Q: The target is a ParA family protein from Acidithiobacillus caldus, possibly just one domain of it. What chemical problem does this site pose for a 72-residue minibinder?

A: It offers a strand edge, whose backbone needs hydrogen-bond partners, flanked by helices that mix greasy and charged side chains. A binder has to cover the greasy surface without stranding polar groups. All structures and outcomes here come from computation, and none has been checked by experiment.

Q: Here is the target: MQRPRTLVIAHGDKGGCGKSTFACIAVEYALQRGLAVAVIEGDVQIHDVRDRYADTEVTVLSVDLDKSGSDATNALSSLFRHVEDTETDFLVMNSPANGHKILDAQAEILLPVARELGFQVCTAWMVGTDAASAALAHRSALCRGSDRRMAVINRHAS

And the starting binder: MIEEKIYESDGYTAREFKSLKAGLYVYNLKIDGNDFVIIMSENDKAKFASFDGKKYEFEVKDEKLYIKKLDS

Here is the predicted structure of the unmutated complex.
């Protein structure tokens, strides 16, 4: 209760830009600090992060955000209701491959709900090899609305 | 247990985290009020841009931190 809570959203405008790699690093970093960590996998078809932590002390939650309208809203509401029942210090969300459309469309619900549960929201924008990729962050509702923004550069993914 | 290494140069601070699971070096730094996370191999060099369009070059070589501002 006394520890700050953080939601980190691994986000970006393209698949293959290192979102899963960053999410795994963020989890590793938080575990080393003794934080209670949970991971949200937003893509039910590709489970790179989910499968990695399935048999660990890391809480793994799956949410199908590759659906339209009220189904995505209901999935987010159910997800945060479950998170409310846990003592998670560090929550990492790995957005789906086309997550800029889906998650950004839900920002008006996601951000206030996360903050009501005590999370400071940080969006980690995966930057490609050119400067235009970094500029696209301005078009993301999650980047604009989050408490903090980080530019993540993955030189290994080149 | 992984040690973090801290580099300082000309008012910049970079925190190095070596990810054993990824086998990569991860640098967290703040430049001109912007937060960066740079994931790279050892002895690599990174060119990148901030959200406001300023460009930089980052390198750790021979255990020294080098940051250059590339554009005006």
């Amino acid at each position: 209760m006394q520890r700050p809570r953080t939601l980190v959203i691994a986000h970006g405008d393209k698949g293959g830009c290192g979102k899963s790699t960053f999410a795994c690093i963020a989890v590793e970093y938080a575990l080393q600090r003794g934080l209670a960590v949970a991971v949200i996998e937003g893509d039910v078809q590709i489970h790179d992060v989910r499968d990695r932590y399935a048999d660990t002390e890391v809480t793994v939650l799956s949410v199908d955000l590759d659906k339209s309208g009220s189904d995505a809203t209901n999935a987010l509401s159910s997800l945060f209701r479950h998170v409310e029942d846990t003592e998670t210090d560090f929550l990492v969300m790995n957005s789906p491959a086309n997550g800029h459309k889906i998650l950004d469309a839900q920002a008006e619900i996601l951000l206030p709900v996360a903050r009501e549960l005590g999370f400071q929201v940080c969006t980690a924008w995966m930057v490609g090899t050119d400067a235009a990729s970094a500029a696209l962050a301005h078009r993301s509702a999650l980047c604009r609305g989050s408490d903090r923004r980080m530019a993540v550069i993955n030189r290994h993914a080149s | 247990m992984i040690e973090e290494k801290i580099y300082e140069s000309d008012g910049y601070t970079a925190r190095e985290f070596k990810s054993l699971k990824a086998g990569l070096y991860v640098y967290n730094l703040k430049i001109d009020g912007n937060d960066f996370v740079i994931i790279m191999s050892e002895n690599d060099k990174a060119k990148f841009a901030s959200f406001d369009g300023k460009k930089y070059e980052f390198e750790v070589k021979d255990e020294k931190l080098y940051i250059k501002k590339l554009d005006s």

How do they meet?

A: The binder's fourth strand pairs with the target's edge, D35, V37 and I39 making backbone hydrogen bonds along target A151, I153 and R155. On one side, binder F17 lies against the helix bearing target I25, E28, Y29 and Q32. On the other, binder F51 settles near target W125 and A137. Every swap is in the binder, and each mutant is compared with the parent, the best design so far.

Q: What does K45→G do?

A: It is predicted to destabilize the complex. K45, in the fifth strand, makes a backbone hydrogen bond to target R155, whereas glycine only grazes target H156. Binder V37 and I39 also leave target F22, though some contacts form along the target's strand. A backbone bond needs no particular side chain, so glycine's flexibility may be the trouble.

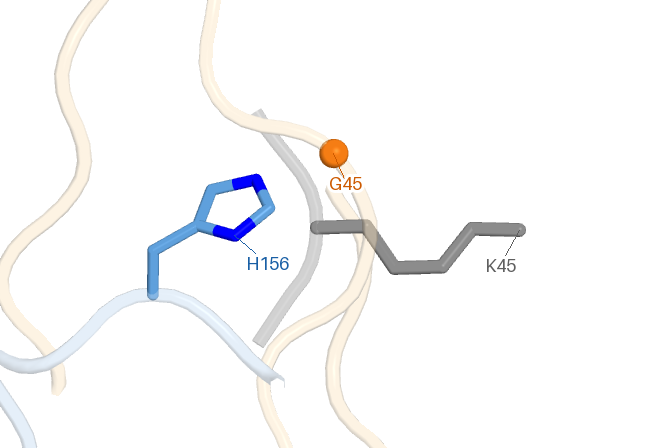
K45→G near target H156, the old binder overlaid on the new pose, with the old side chain gray, the new one orange and target residues blue. Here and below, any dashes link polar atoms that lie close in one sampled model; only those that persist from model to model count as bonds in the text.

Q: And S9→T + Y25→L + K30→P + I38→V?

A: This mutant is a poorer predicted binder. The first three positions have no lasting target contact before or after. The shorter V38 nearly loses target I153, while binder I39 leaves target F22 and binder M40 leaves target R155. Proline could disrupt the third strand, but no single swap can be blamed.

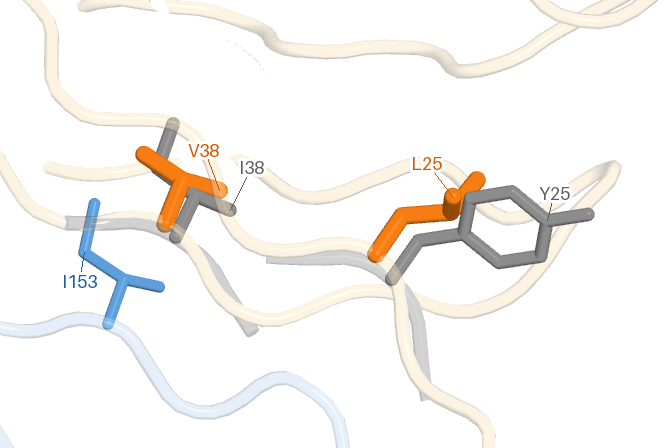
I38→V and Y25→L, with target I153.

Q: What about I2→R?

A: Predicted binding is improved, and this mutant becomes the parent. I2, in the opening loop, rests against target Q32, while arginine finds no regular partner. The contacts don't explain the gain, though a charged residue may suit an exposed position better than a greasy one.

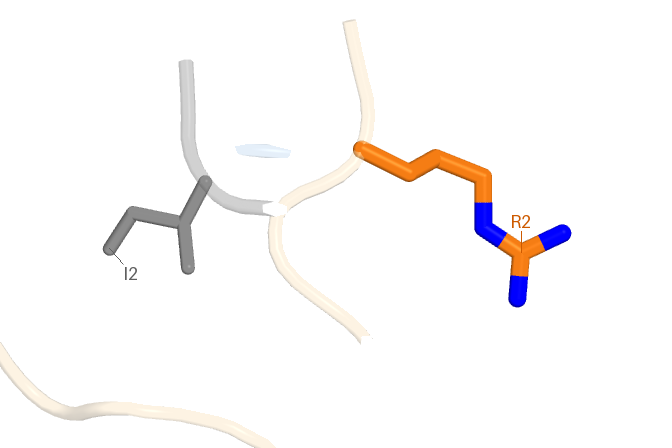
I2→R, with the old binder overlaid on the new pose and no target residue near enough to draw.

Q: With R2 in place, how does D44→S fare?

A: It is computed to be strongly unfavorable. The mutant has no reliable placement on the target, although D44 makes no consistent target contact in the parent. Its carboxylate might shape the loop after the pairing strand, or complement the nearby target R155.

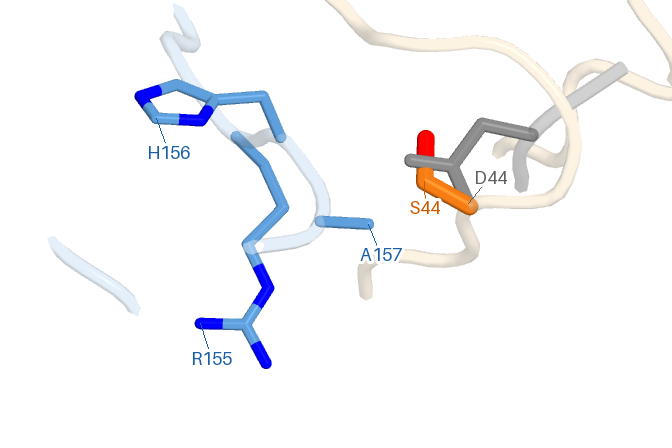
D44→S, with target R155, H156 and A157.

Q: Next is S9→V + I38→V + F48→V + K55→L.

A: Predicted binding is greatly reduced. Position 9 stays clear of the target, V38 still brushes target I153, and V48 keeps its predecessor's contact with that residue. L55 loses a faint touch on target A131. Binder F58 reaches target I153, but hydrogen bonds to target E28 and Y29 go. Smaller strand residues may alter how the sheet sits.

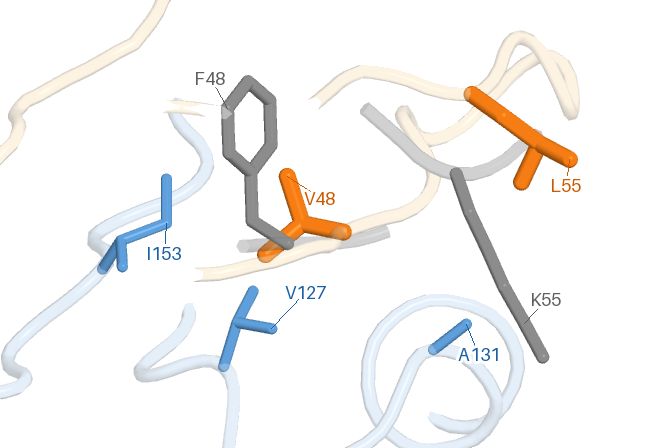
F48→V and K55→L, with target V127, A131 and I153.

Q: What happens with E4→Q + F17→Y + I39→V + A46→W?

A: The combination is predicted to destabilize the complex severely, leaving its arrangement uncertain. In the parent, E4 hydrogen-bonds to target Y29, F17 covers the helix, I39 lies against target F22 and I25, and A46 meets target R155. A shorter side chain at 39 could leave a gap, and tryptophan could crowd position 46, but the effects can't be separated.

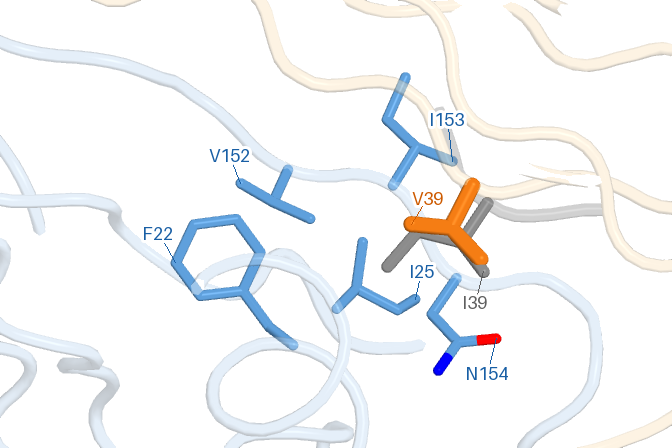
I39→V, with target F22, I25, V152, I153 and N154.

Q: And L20→P alone?

A: It is a much poorer predicted binder. The backbone of loop residue L20 hydrogen-bonds to target E28, and proline has no amide hydrogen to donate. P20 leans on target I25 instead, binder F17 leaves target I25 and E28, and binder E4 loses its bond to target Y29. That backbone bond probably helps position the binder along the helix.

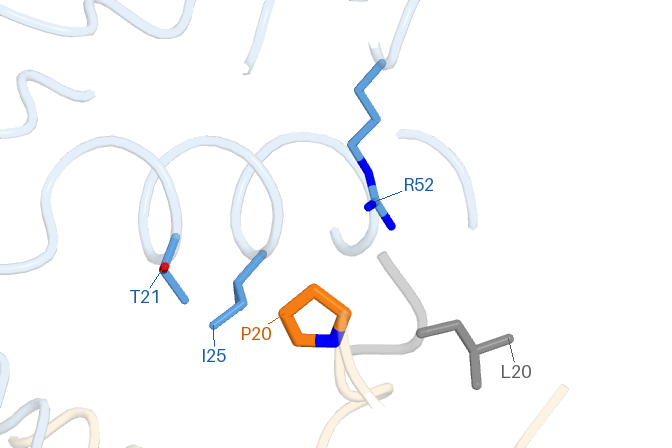
L20→P, the old binder overlaid on the new pose, with target T21, I25 and R52.

Q: What about L20→P + I38→A + A49→K + S50→D?

A: This is computed to be highly unfavorable. P20 touches target E28 without the backbone bond, and binder S19 and K21 lose that glutamate too. K49 gives up alanine's contact with target A131, only skimming target V127 and A134, while positions 38 and 50 remain marginal. Proline could account for the outcome, given its effect alone.

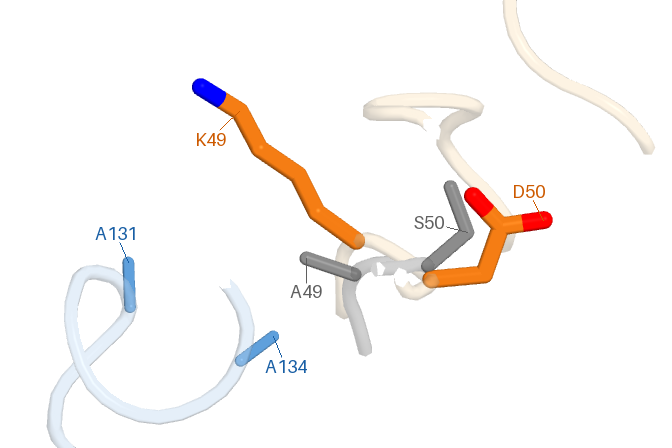
A49→K and S50→D, with target A131 and A134.

Q: How does K30→D + I38→V + S41→D + F48→V do?

A: Predicted binding is sharply reduced. Loop residue D41 gains a hydrogen bond to target H156, position 30 stays out of contact, and V38 and V48 meet target I153 much as before. However, the binder's E4, A22 and I39 lose the target's Y29, I25 and F22, respectively. A new hydrogen bond need not mean a better interface overall.

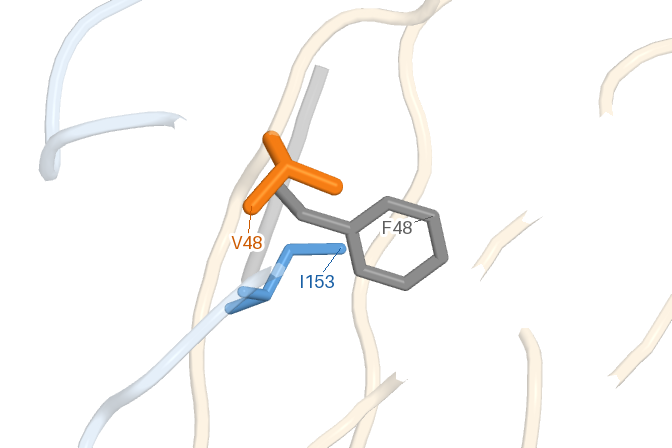
F48→V, with target I153.

Q: What does K55→N do?

A: Predicted binding is essentially unchanged, so the parent stays. Lysine, in the sixth strand, only brushes target A131, and asparagine doesn't engage the target. That contact seems dispensable.

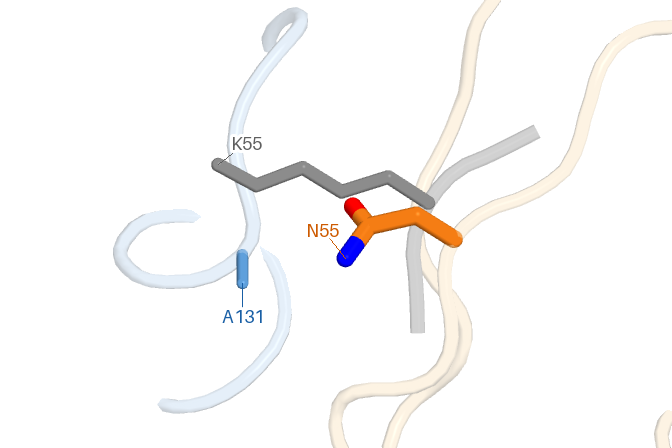
K55→N, with target A131.

Q: And D52→L?

A: It is predicted to destabilize the complex greatly, and no dependable binding geometry emerges. D52 has no persistent target contact, so the contacts offer no direct explanation. Aspartate often supports tight turns, and here it may shape the loop that presents binder F51.

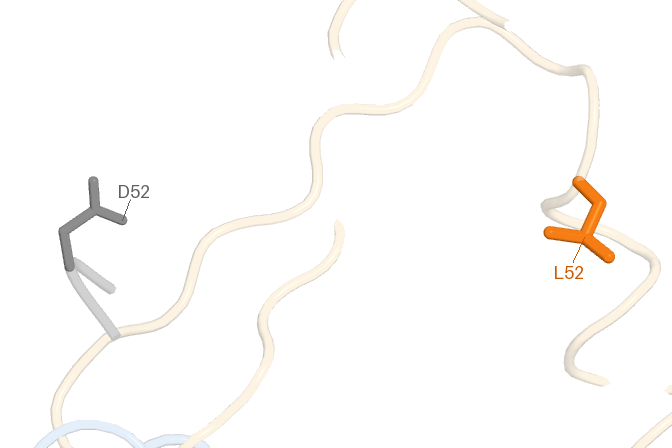
D52→L, the mutant overlaid on the parent's pose, with no target residue within drawing range.

Q: What about T13→I?

A: This is a far poorer predicted binder. Neither residue contacts the target from this spot in the second strand, yet the interface shifts. Binder E4, S19 and L20 lose their hydrogen bonds to the helix, while binder K21 reaches target H156 and binder F48 reaches target G128 and T129. The effect appears indirect, and its cause is unclear.

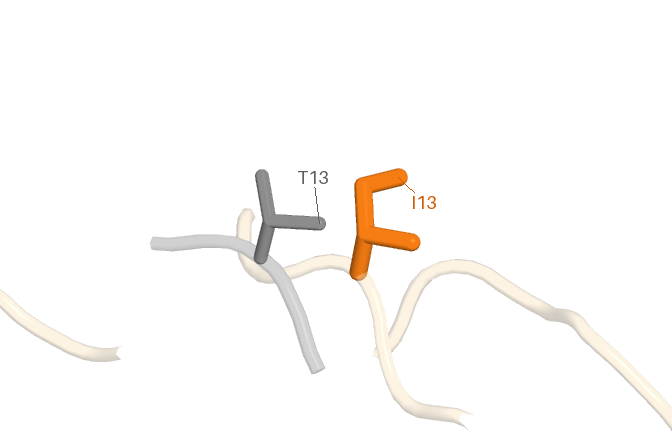
T13→I, with no target residue close enough to show.

Q: Next is L20→I + V37→G + M40→K + D52→P.

A: The set is computed to be very unfavorable, with no trustworthy pose. The parent's V37 pairs with the target's strand and fits against target F22, M150 and V152. Glycine removes that side chain and favors strands poorly. Lysine at 40 would bring like charge toward target R155, where methionine rests. The swaps also alter L20, which bonds to target E28, and the sensitive D52, so there are several possible causes.

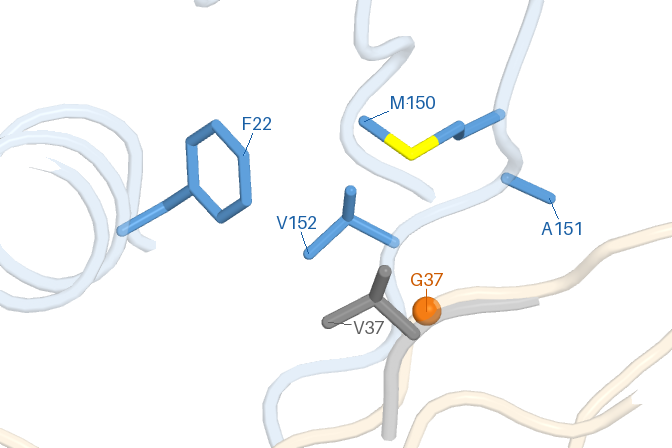
V37→G, the mutant overlaid on the parent's pose, with target F22, M150, A151 and V152.

Q: And E3→V + D35→E + I39→K + D44→N?

A: Predicted binding is drastically reduced, and the binder's placement is unresolved. In the parent, E3 only skims target Q32, but D35 forms a salt bridge with target R148 and I39 covers target F22 and I25. Burying lysine on that greasy patch is plausibly costly. Lengthening the acid at 35 or neutralizing D44 may contribute too.

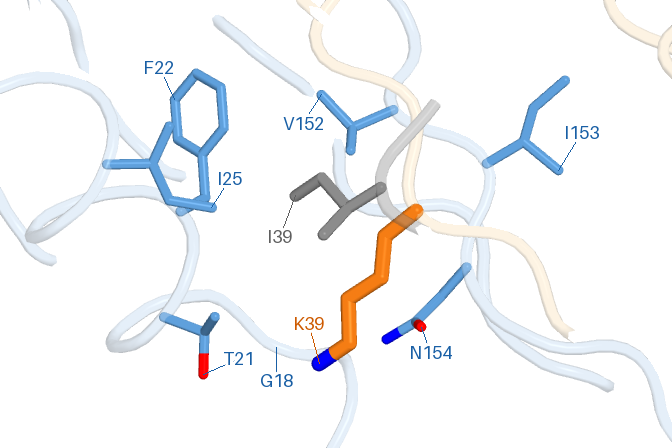
I39→K, with target residues including F22, I25, V152 and I153.

Q: What happens with A22→F + K45→T + A49→E + F58→L?

A: The mutant is predicted to stabilize the complex and becomes the parent. Binder A22, in a loop, reaches only target I25, while the new ring spreads across target T21, C24, I25 and R52. T45 makes the backbone bond to target R155, which K45 only grazes in the outgoing parent, and binder K21 gains a backbone bond to target E28. E49 loosens the contact with target A131, and position 58 stays clear of the target. The ring's wider coverage is an appealing explanation, but no mutant isolates it.

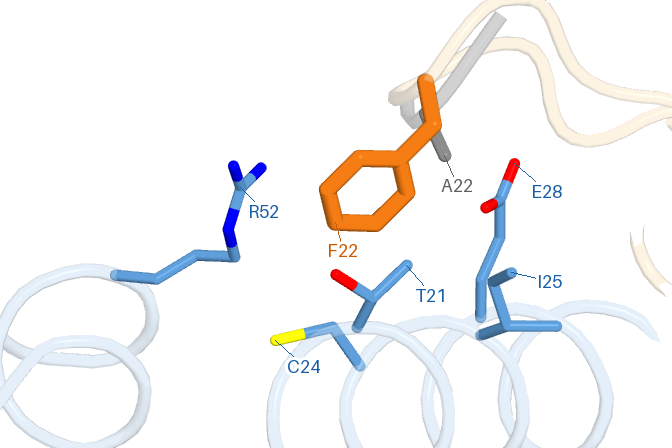
A22→F, with target T21, C24, I25, E28 and R52.

Q: On that parent, how does M1→Y + E4→A + I39→L + M40→L fare?

A: It is a poorer predicted binder. Y1 makes fuller contact with target Q32, and binder I38 with target I153, but A4 cannot hydrogen-bond to target Y29. L39 keeps the strand pairing yet loses target F22, suggesting that shape matters as well as greasiness. L40 draws back from target R155, which also loses the parent's salt bridge from D44 and backbone bond from T45.

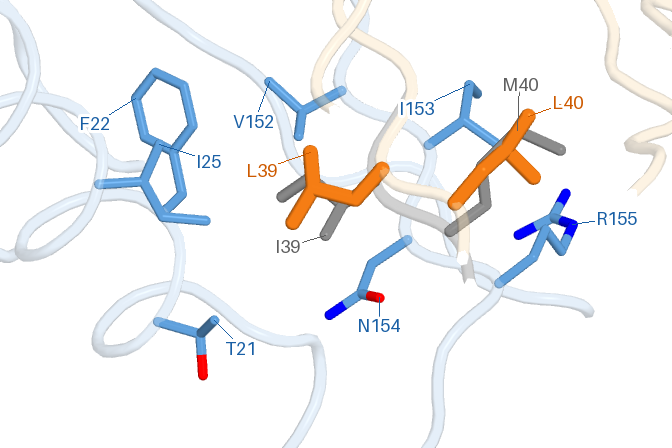
I39→L and M40→L, with target residues including F22, I25, N154 and R155.

Q: What about T13→K?

A: Predicted binding is about unchanged, and the parent is kept. Like threonine, lysine stays off the target. Taken with the isoleucine result, this suggests a preference for polar residues here, although the two swaps are made in different parents.

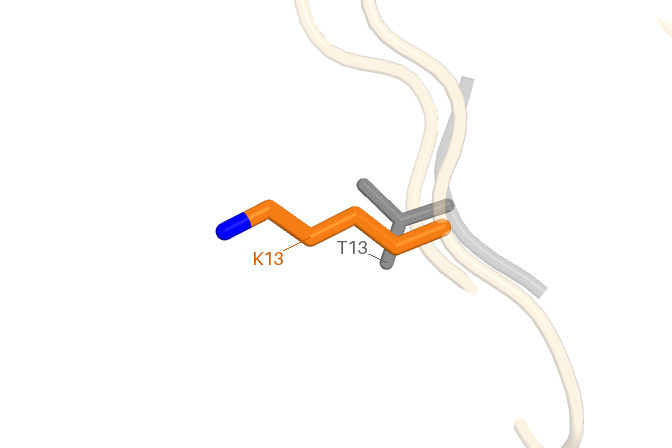
T13→K, with no target residue nearby to draw.

Q: And E3→A + F17→K + S41→L + S50→T?

A: This is computed to be deeply unfavorable, and the complex cannot be modelled with confidence. The parent's E3 and S50 have little or no target contact. However, lysine removes F17's flat cover over target I25, E28, Y29 and Q32, and leucine cannot keep S41's hydrogen bond to target H156. Either loss could matter.

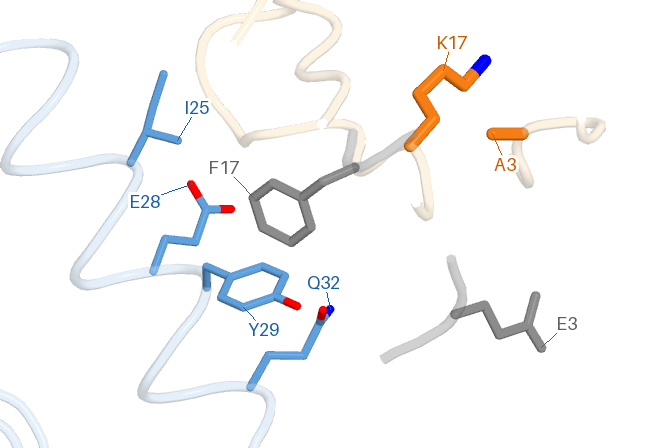
F17→K and E3→A, the mutant overlaid on the parent's pose, with target I25, E28, Y29 and Q32.

Q: Which design comes out best overall?

A: The one carrying I2→R + A22→F + K45→T + A49→E + F58→L. It is a far better predicted binder than the start, and its interface is modelled with confidence.

Its sequence is: MREEKIYESDGYTAREFKSLKFGLYVYNLKIDGNDFVIIMSENDTAKFESFDGKKYELEVKDEKLYIKKLDS

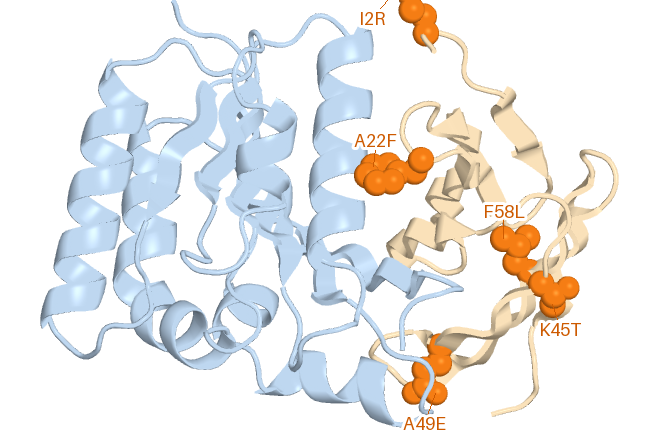
The whole final complex, with the target pale blue, the binder pale orange and side chains that differ from the start as orange spheres.

Q: What does this target want from a binder?

A: The predictions favor a strand paired with target A151 to R155, with binder V37 and I39 placing branched, greasy side chains against target F22. They favor aromatic cover on both flanks, from binder F17 and F22 on the target's I25 helix and binder F51 near target W125. Polar partners complete the interface: binder D35 and D44 for target R148 and R155, binder E4 for target Y29, binder S41 for target H156, and the binder's 19–21 loop for target E28. Many of these roles rest on modelled contacts or grouped swaps alone.

Single swaps favor arginine over isoleucine at binder position 2, and argue against proline at 20, glycine at 45, isoleucine at 13, serine at 44 and leucine at 52. Less directly, the predictions discourage shrinking the binder's strand side chains or putting charge at 17 and 39. They also favor care with binder residues that make no target contact, since these may hold the contacting ones in place.